Side-chain replacements in a minibinder against a Halorientalis thioesterase

This site on a Halorientalis thioesterase posed a problem of mixed chemistry. Its helical surface carried greasy methionine and valine side chains beside arginines and glutamates, so a partner had to cover nonpolar patches while accommodating charges of both signs.

Target sequence: MANDLPEGAPVMLRMSVEREHGYLSWLGVQMEDIAYGDAELTIPFDERFTDREAEPPTVHDGIVTTLIEQTTELAIRTTMPDPVNDRVDLLSTTVNFLEDAAHDLEATATVVDSGDGSAVAEATVESRDPQGTPVTVATGQGVFRTD

The starting binder, a 67-residue miniprotein: SVPTPKPLPLDFPDVGFDEKLAEEVMTMPSFNIYGKKNYLFRKKGKQYILVVDKDGNKELFEVIKEN

The two are predicted to dock like this:
């Protein structure tokens, strides 16, 4: 079982991501769940986020990458003494693009390792393909500075 | 299970939000999120967030907990 987060941190992280960030707010990012070392974010499907030359339209890889970066950061924030204010700065991202997405994106991330001023989380992005079949869109990892 | 902030008008009757309450709330520790101060406070068994921007404009939210 994960440790409880500090009082107020969950709702303030939601405020940060969904309302006050701006860019994530524009993407429609929604915080579905968090726990110690785990996070779940979604982006509702929107034609603005698609490769319009694709037939049928599918979500741009850059949107998937952004979601991985943000979900891994959030997972790491849940393990910090002050999740809202502590430093969690992206150092690197790795993404493996597996399938095209034609529906809402759902990302989950889990902290893999932390210590000595850095942390690593891994994420998986799920969606549906153009035929409506569930698919894993991408897997990835974020490495962050935490000191 | 993440609590949801629901926007409220500043004059929402159940909170009784006035200058005195605002002053009391703003003496509490805050979360600084992108230059805005977020104050989490309780009144009559409910939880609220007062958001104050750099110009002093205020927004009020009720924290809705889903079980």
């Amino acid at each position: 079982m994960a440790n409880d987060l500090p009082e107020g941190a969950p709702v303030m992280l939601r405020m940060s991501v969904e309302r006050e960030h701006g860019y994530l707010s524009w993407l429609g990012v929604q915080m579905e769940d968090i726990a110690y070392g785990d996070a779940e974010l979604t982006i509702p499907f929107d034609e603005r986020f698609t490769d319009r030359e694709a037939e049928p339209p599918t979500v741009h890889d850059g949107i998937v990458t952004t979601l991985i970066e943000q979900t891994t950061e959030l997972a790491i924030r849940t393990t910090m003494p002050d999740p809202v204010n502590d430093r969690v700065d992206l150092l690197s991202t790795t993404v493996n693009f597996l399938e095209d997405a034609a529906h809402d994106l759902e990302a989950t991330a889990t902290v893999v390792d932390s210590g000595d001023g850095s942390a690593v989380a891994e994420a998986t992005v799920e969606s549906r393909d153009p035929q409506g079949t569930p698919v894993t869109v991408a897997t990835g990892q974020g490495v962050f500075r935490t000191d | 299970s993440v609590p949801t902030p629901k926007p409220l008008p500043l004059d929402f009757p159940d909170v009784g939000f006035d200058e005195k309450l605002a002053e009391e709330v703003m003496t509490m520790p805050s979360f600084n999120i992108y230059g805005k101060k977020n104050y989490l406070f309780r009144k009559k068994g409910k939880q609220y967030i007062l958001v104050v921007d750099k110009d002093g404009n205020k927004e009020l939210f009720e924290v809705i907990k889903e079980n």

All structures and effects described here were predicted by modelling, and none was verified by measurement. Each step made replacements in the incumbent, the best binder up to that point, and was judged against it.

Step 1. The first replacement was p.Pro3Tyr, at a loop proline that packed on target Val11 and hydrogen-bonded through its backbone to target Arg14. Under this change, predicted affinity for the target went down. Tyrosine kept both contacts, but binder Val2 lost target Pro10 and Arg14, suggesting that the rigid proline had positioned its neighbor.

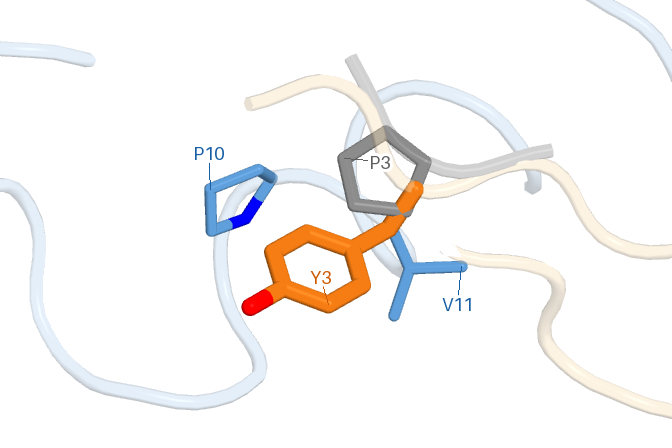
The p.Pro3Tyr replacement near target Pro10 and Val11, with the old side chain gray, the new one orange and target residues blue. Dashes in these pictures mark polar contacts in a single prediction; only those that persist from model to model count as bonds in the text.

Step 2. In the second strand, p.Phe31Tyr added a hydroxyl to a ring resting on target Met12 and Val84. Here, modelled binding got better, and the variant became the incumbent. Tyrosine touched the same residues, so the contacts did not explain the gain.

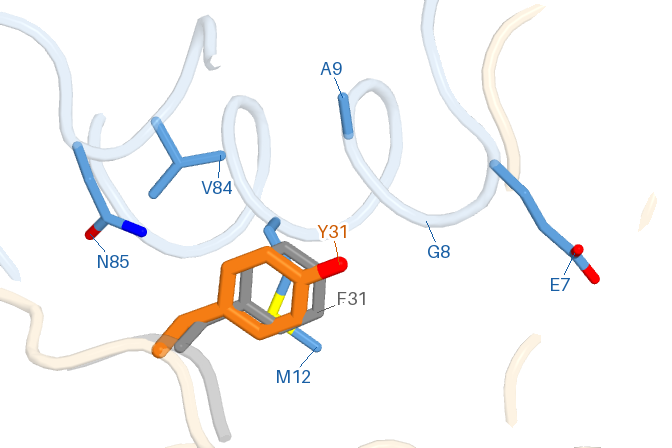
The p.Phe31Tyr replacement with target Met12, Val84 and Asn85.

Step 3. Next came p.Pro3Phe with p.Ile49Asn. Pro3 lay against target Val11 and Arg14, and Ile49, in the fourth strand, against target Val11, Met12 and Met15. The binder's computed affinity moved sharply downward, and no reliable bound arrangement emerged. A polar amide probably suited that greasy patch poorly, though losing the proline could also have contributed.

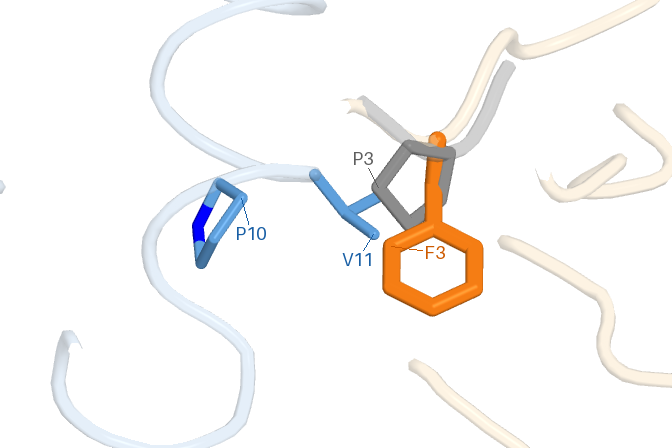
The p.Pro3Phe replacement beside target Pro10 and Val11.

Step 4. This step combined p.Pro3Tyr with p.Thr4Glu, altering two residues that hydrogen-bonded to target Arg14. Under the pair, predicted affinity fell steeply. Glutamate only grazed the arginine despite its opposite charge, and binder Val2 again lost contacts. Since p.Pro3Tyr alone had cost less, losing threonine's hydrogen bond probably added to the damage.

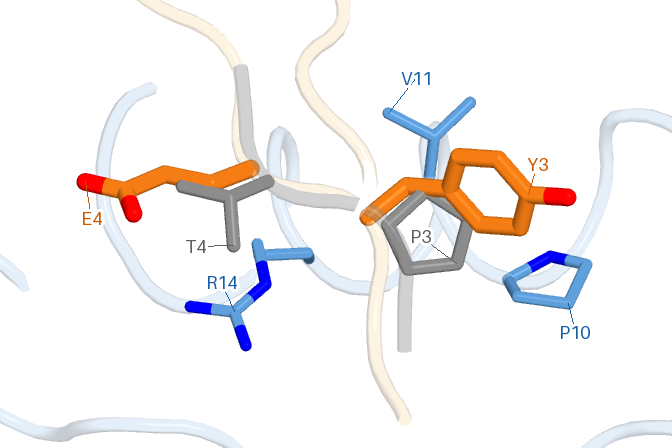
The p.Pro3Tyr and p.Thr4Glu replacements with target Pro10, Val11 and Arg14.

Step 5. With p.Pro3Leu and p.Ile49Met, two residues that packed on target Val11 changed but stayed nonpolar. When it came to this combination, modelled binding got much worse, and the binder could not be placed with confidence. Greasiness alone seemed insufficient, so shape probably mattered at one or both positions.

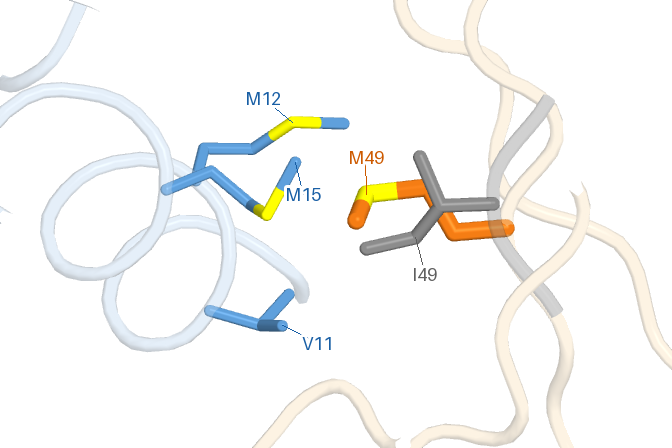
The p.Ile49Met replacement with target Val11, Met12 and Met15.

Step 6. The replacements p.Ser1Asn and p.Tyr31Val altered a terminal serine that brushed target Asp33 and the ring lying on target Met12 and Val84. Computed affinity moved far downward. Asn1 packed on the aspartate and Val31 kept the ring's partners, but binder Leu40 and Ile49 lost target Met12. Valine may have been too small to support the surrounding packing.

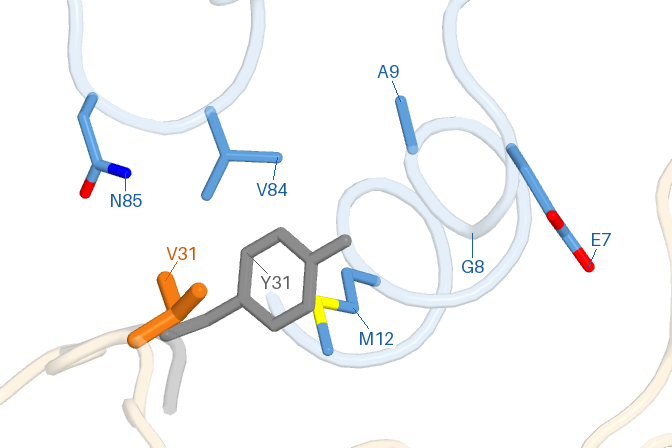
The p.Tyr31Val replacement with target Met12, Val84 and Asn85.

Step 7. Next, p.Val2Ile was joined to p.Ile33Met. Val2 touched target Pro10, Arg14, Met31 and Asp33, while Ile33, in the second strand, touched target Met12, Ser16, Glu20 and Val84. Predicted affinity went up, and both were carried forward. Each kept its partners, Met33 also reached target Met15, and binder Lys36 gained a salt bridge to target Glu20. Slightly larger or longer side chains may have fitted better, but neither was tested alone.

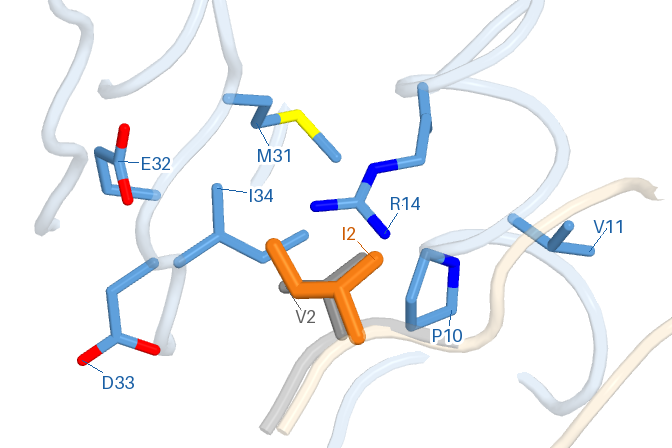
The p.Val2Ile replacement with target Pro10, Arg14, Met31 and Asp33.

Step 8. In the first strand, p.Pro5Val replaced a proline packed on target Arg14 and Met15. Modelled binding got worse. Valine kept only the methionine, and binder Thr4 lost its hydrogen bond to target Arg14, suggesting that the proline ring had held this stretch against the helix.

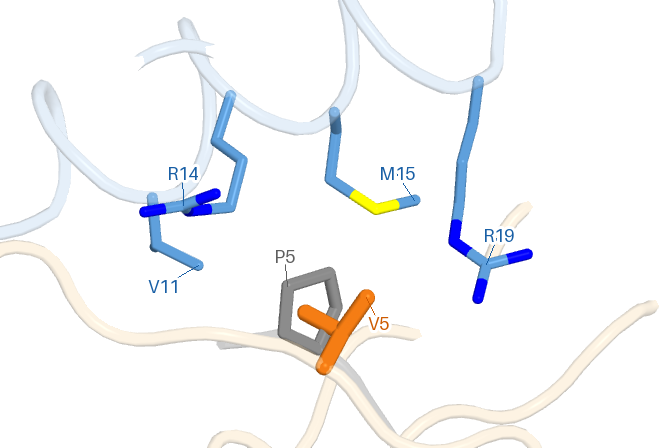
The p.Pro5Val replacement with target Arg14, Met15 and Arg19.

Step 9. Both p.Asn38Gln and p.Ile49Phe enlarged strand residues touching target Met12, with Ile49 also touching target Val11 and Met15. Under these replacements, computed affinity moved sharply downward, leaving no dependable model of the complex. The phenyl ring may have crowded the patch, though glutamine's share could not be separated.

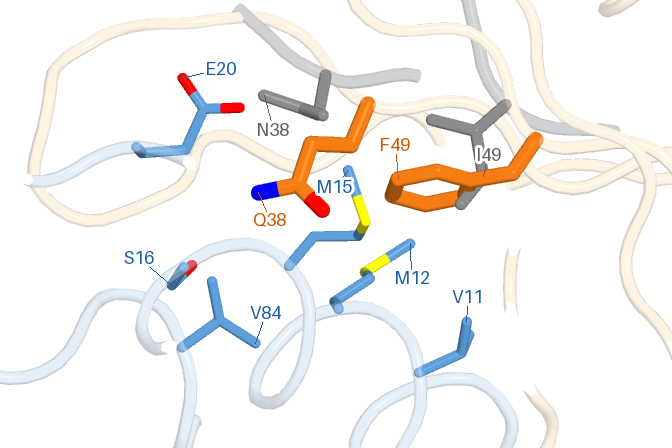
The p.Ile49Phe and p.Asn38Gln replacements with target Val11, Met12 and Met15.

Step 10. Then p.Ala22Ile changed a helix residue with no steady target contact, while p.Asn38Leu changed the third-strand amide lying on target Met12. Predicted affinity rose, and the pair entered the incumbent. Leu38 packed on target Met12 and Met15, plausibly a better match for methionines than a polar amide. Ile22 stayed off the interface, although an indirect contribution remained possible.

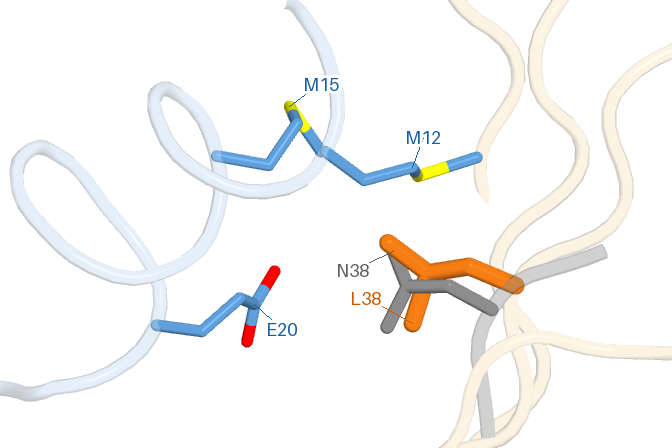
The p.Asn38Leu replacement with target Met12, Met15 and Glu20.

Step 11. This step paired p.Val15Leu, in a loop away from the target, with p.Glu59Arg. In the fifth strand, Glu59 formed a salt bridge with target Arg19 but sat near the like-charged target Glu20. Modelled binding got better, and both were kept. Arg59 bridged to target Glu20, binder Pro5 and Pro7 regained target Arg19, and Leu15 made no steady contact. Relief of the acid–acid repulsion was a likely cause.

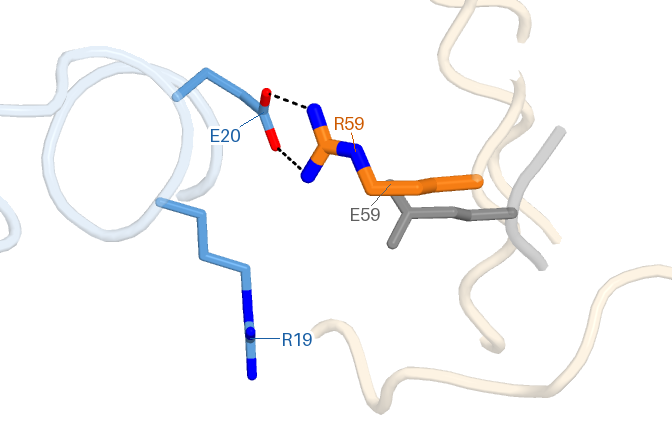
The p.Glu59Arg replacement with target Arg19 and Glu20.

Step 12. The next pair was p.Tyr34Leu and p.Lys65Asp. The loop tyrosine hydrogen-bonded to target Ser16 and packed on target Ser16, Glu20 and His21, whereas Lys65 had no steady partner. Computed affinity moved far downward. Leucine lost the serine entirely and Asp65 stayed clear of the target, so the missing phenol ring was the likelier cause.

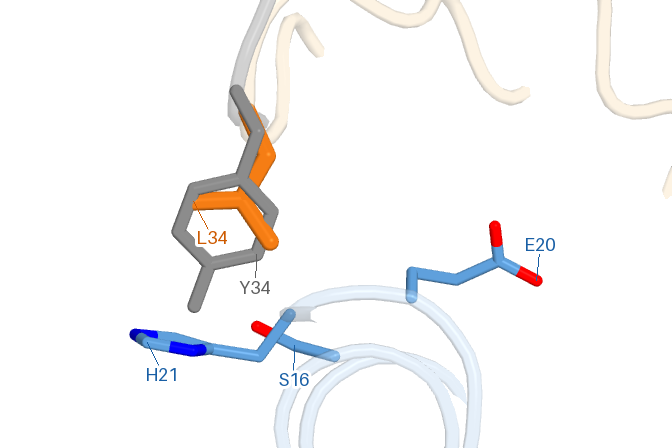
The p.Tyr34Leu replacement with target Ser16, Glu20 and His21.

Step 13. Here p.Asn32Met altered a residue whose backbone bonded to target Asn85, and p.Arg59Glu changed the arginine paired with target Glu20. Predicted affinity dropped heavily. Met32 kept the backbone bond, but Glu59 again faced the target's acid while bridging to target Arg19, which binder Pro5 and Pro7 lost. This mirrored step 11 and supported the charge explanation without isolating it.

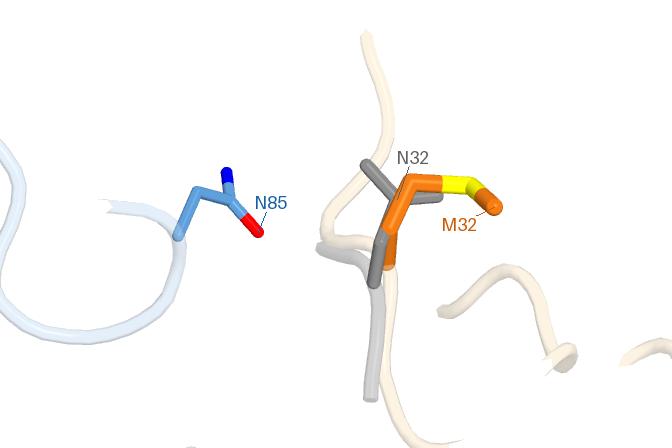
The p.Asn32Met replacement beside target Asn85.

Step 14. With p.Pro5Gln, a flexible polar residue replaced the proline that packed on target Arg14 and Met15 and bonded through its backbone to target Arg19. Modelled binding got worse. As with valine, packing on target Arg14 and the hydrogen bond from binder Thr4 disappeared, again pointing to the proline's shape.

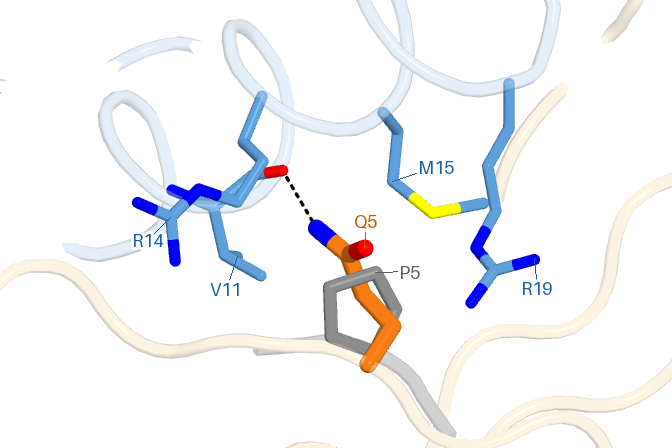
The p.Pro5Gln replacement with target Arg14, Met15 and Arg19.

Step 15. Together, p.Ile2Val and p.Met33Ile restored two starting residues. Ile2 touched target Pro10, Arg14, Met31 and Asp33, and Met33 now lay on target Ser16 and Glu20. Computed affinity moved downward. Val2 kept the same partners, while Ile33 traded target Glu20 for Met12 and Val84, and binder Tyr34 lost target Ser16. Methionine may have helped seat the adjacent tyrosine.

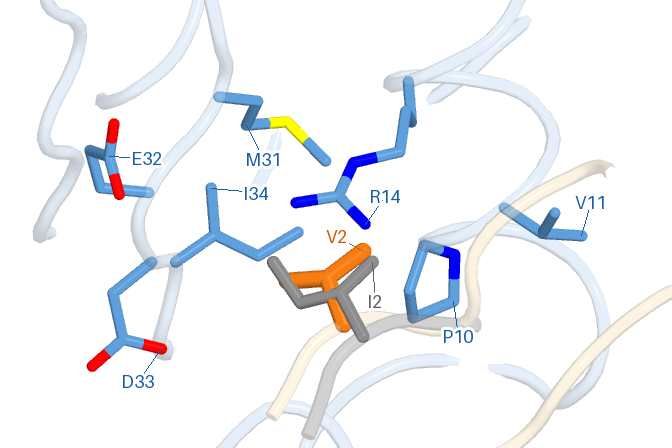
The p.Ile2Val replacement with target Pro10, Arg14, Met31 and Asp33.

Step 16. Near the C terminus, p.Glu66Lys reversed the charge of a loop residue without a steady target contact. Under this replacement, predicted affinity held roughly steady, and the incumbent remained. Lysine found no partner either, which probably explained the indifference.

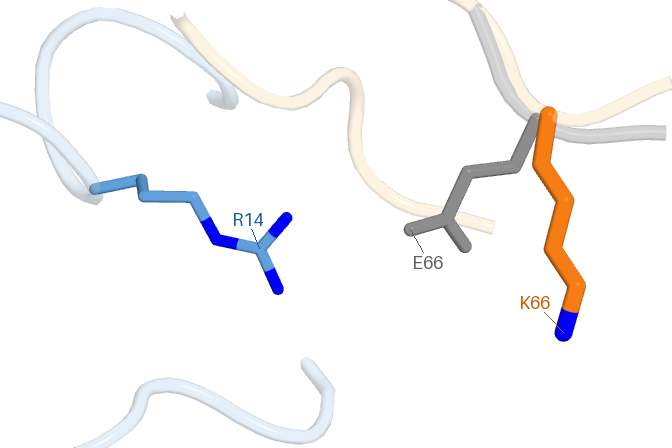
The p.Glu66Lys replacement shown with target Arg14.

Step 17. In the second strand, p.Asn32Tyr and p.Met33Ser changed residues that respectively bonded to target Asn85 and packed on target Ser16 and Glu20. Modelled binding got much worse. Tyr32 lost the backbone bond, and although Ser33 hydrogen-bonded to target Ser16, binder Tyr34 lost its own bond there. One new polar contact apparently could not offset these losses.

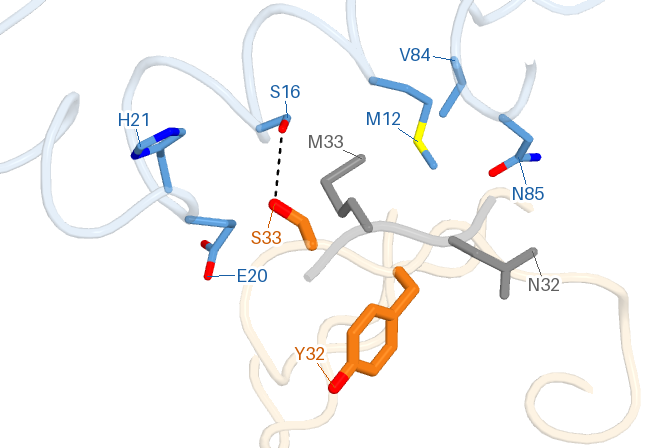
The p.Met33Ser and p.Asn32Tyr replacements with target Ser16, Glu20 and Asn85.

Step 18. Then came p.Pro7Glu and p.Lys36Gly. Pro7 packed on target Arg19, while Lys36 held target Glu20 by packing, a salt bridge and a hydrogen bond to its backbone. Computed affinity moved sharply downward. Glu7 bridged to the arginine, but glycine made no steady contact, and binder Arg59 now sat near the like-charged target Arg19. Losing the lysine's grip probably outweighed the new bridge.

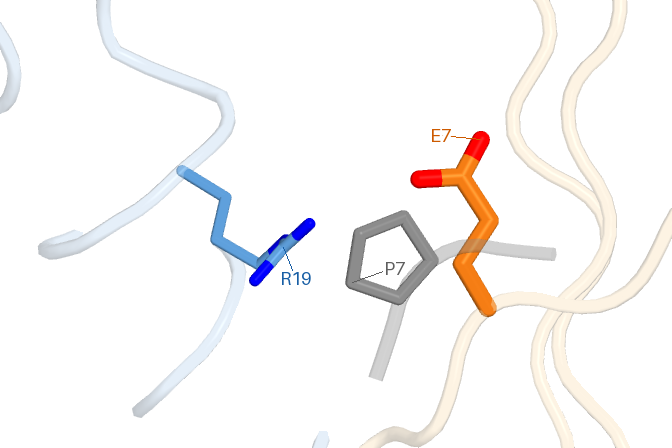
The p.Pro7Glu replacement beside target Arg19.

Step 19. In the fifth strand, p.Phe61Asp put an acid in place of a ring packed on target Met15 and Arg19. Predicted affinity went down. Aspartate formed a salt bridge with the arginine but gave up the packing, and binder Arg59 lay close to that same positive charge. Nonpolar cover seemed worth more here than an ion pair.

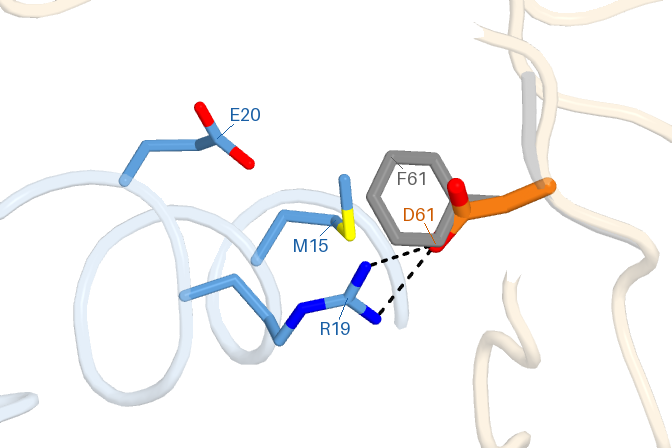
The p.Phe61Asp replacement with target Met15, Arg19 and Glu20.

The best design was the incumbent from step 11, carrying p.Val2Ile, p.Val15Leu, p.Ala22Ile, p.Phe31Tyr, p.Ile33Met, p.Asn38Leu and p.Glu59Arg. It was predicted to bind far better than the start, with a confidently modelled interface.

Final sequence: SIPTPKPLPLDFPDLGFDEKLIEEVMTMPSYNMYGKKLYLFRKKGKQYILVVDKDGNKRLFEVIKEN

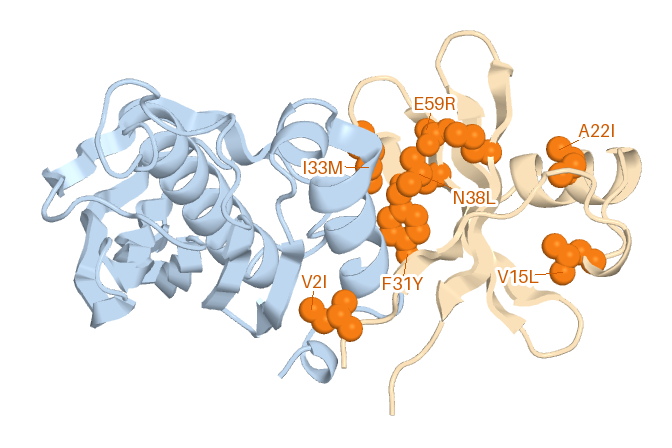
The whole final complex, with the target pale blue, the binder pale orange and side chains differing from the start as orange spheres.

Overall, the predictions favored nonpolar cover for target Val11, Met12 and Met15, supplied by binder Tyr31, Leu38, Leu40, Ile49, Phe61 and Val63. Along target Arg14 and Arg19, they favored Ile2, the hydrogen-bonding Thr4 and prolines at binder positions 3, 5 and 7. Around target Ser16 and Glu20, they favored Met33, the ring and hydroxyl of Tyr34, and positive charges at Lys36 and Arg59. Binder Arg42 paired with target Glu7, and the backbone of binder Asn32 with target Asn85.

The predictions argued against replacing Pro3 or Pro5, shrinking the aromatic residues, or adding acids aimed at the target's arginines at the cost of packing or hydrogen bonds. They also cautioned against changing Ile49, although it was only ever replaced alongside another residue.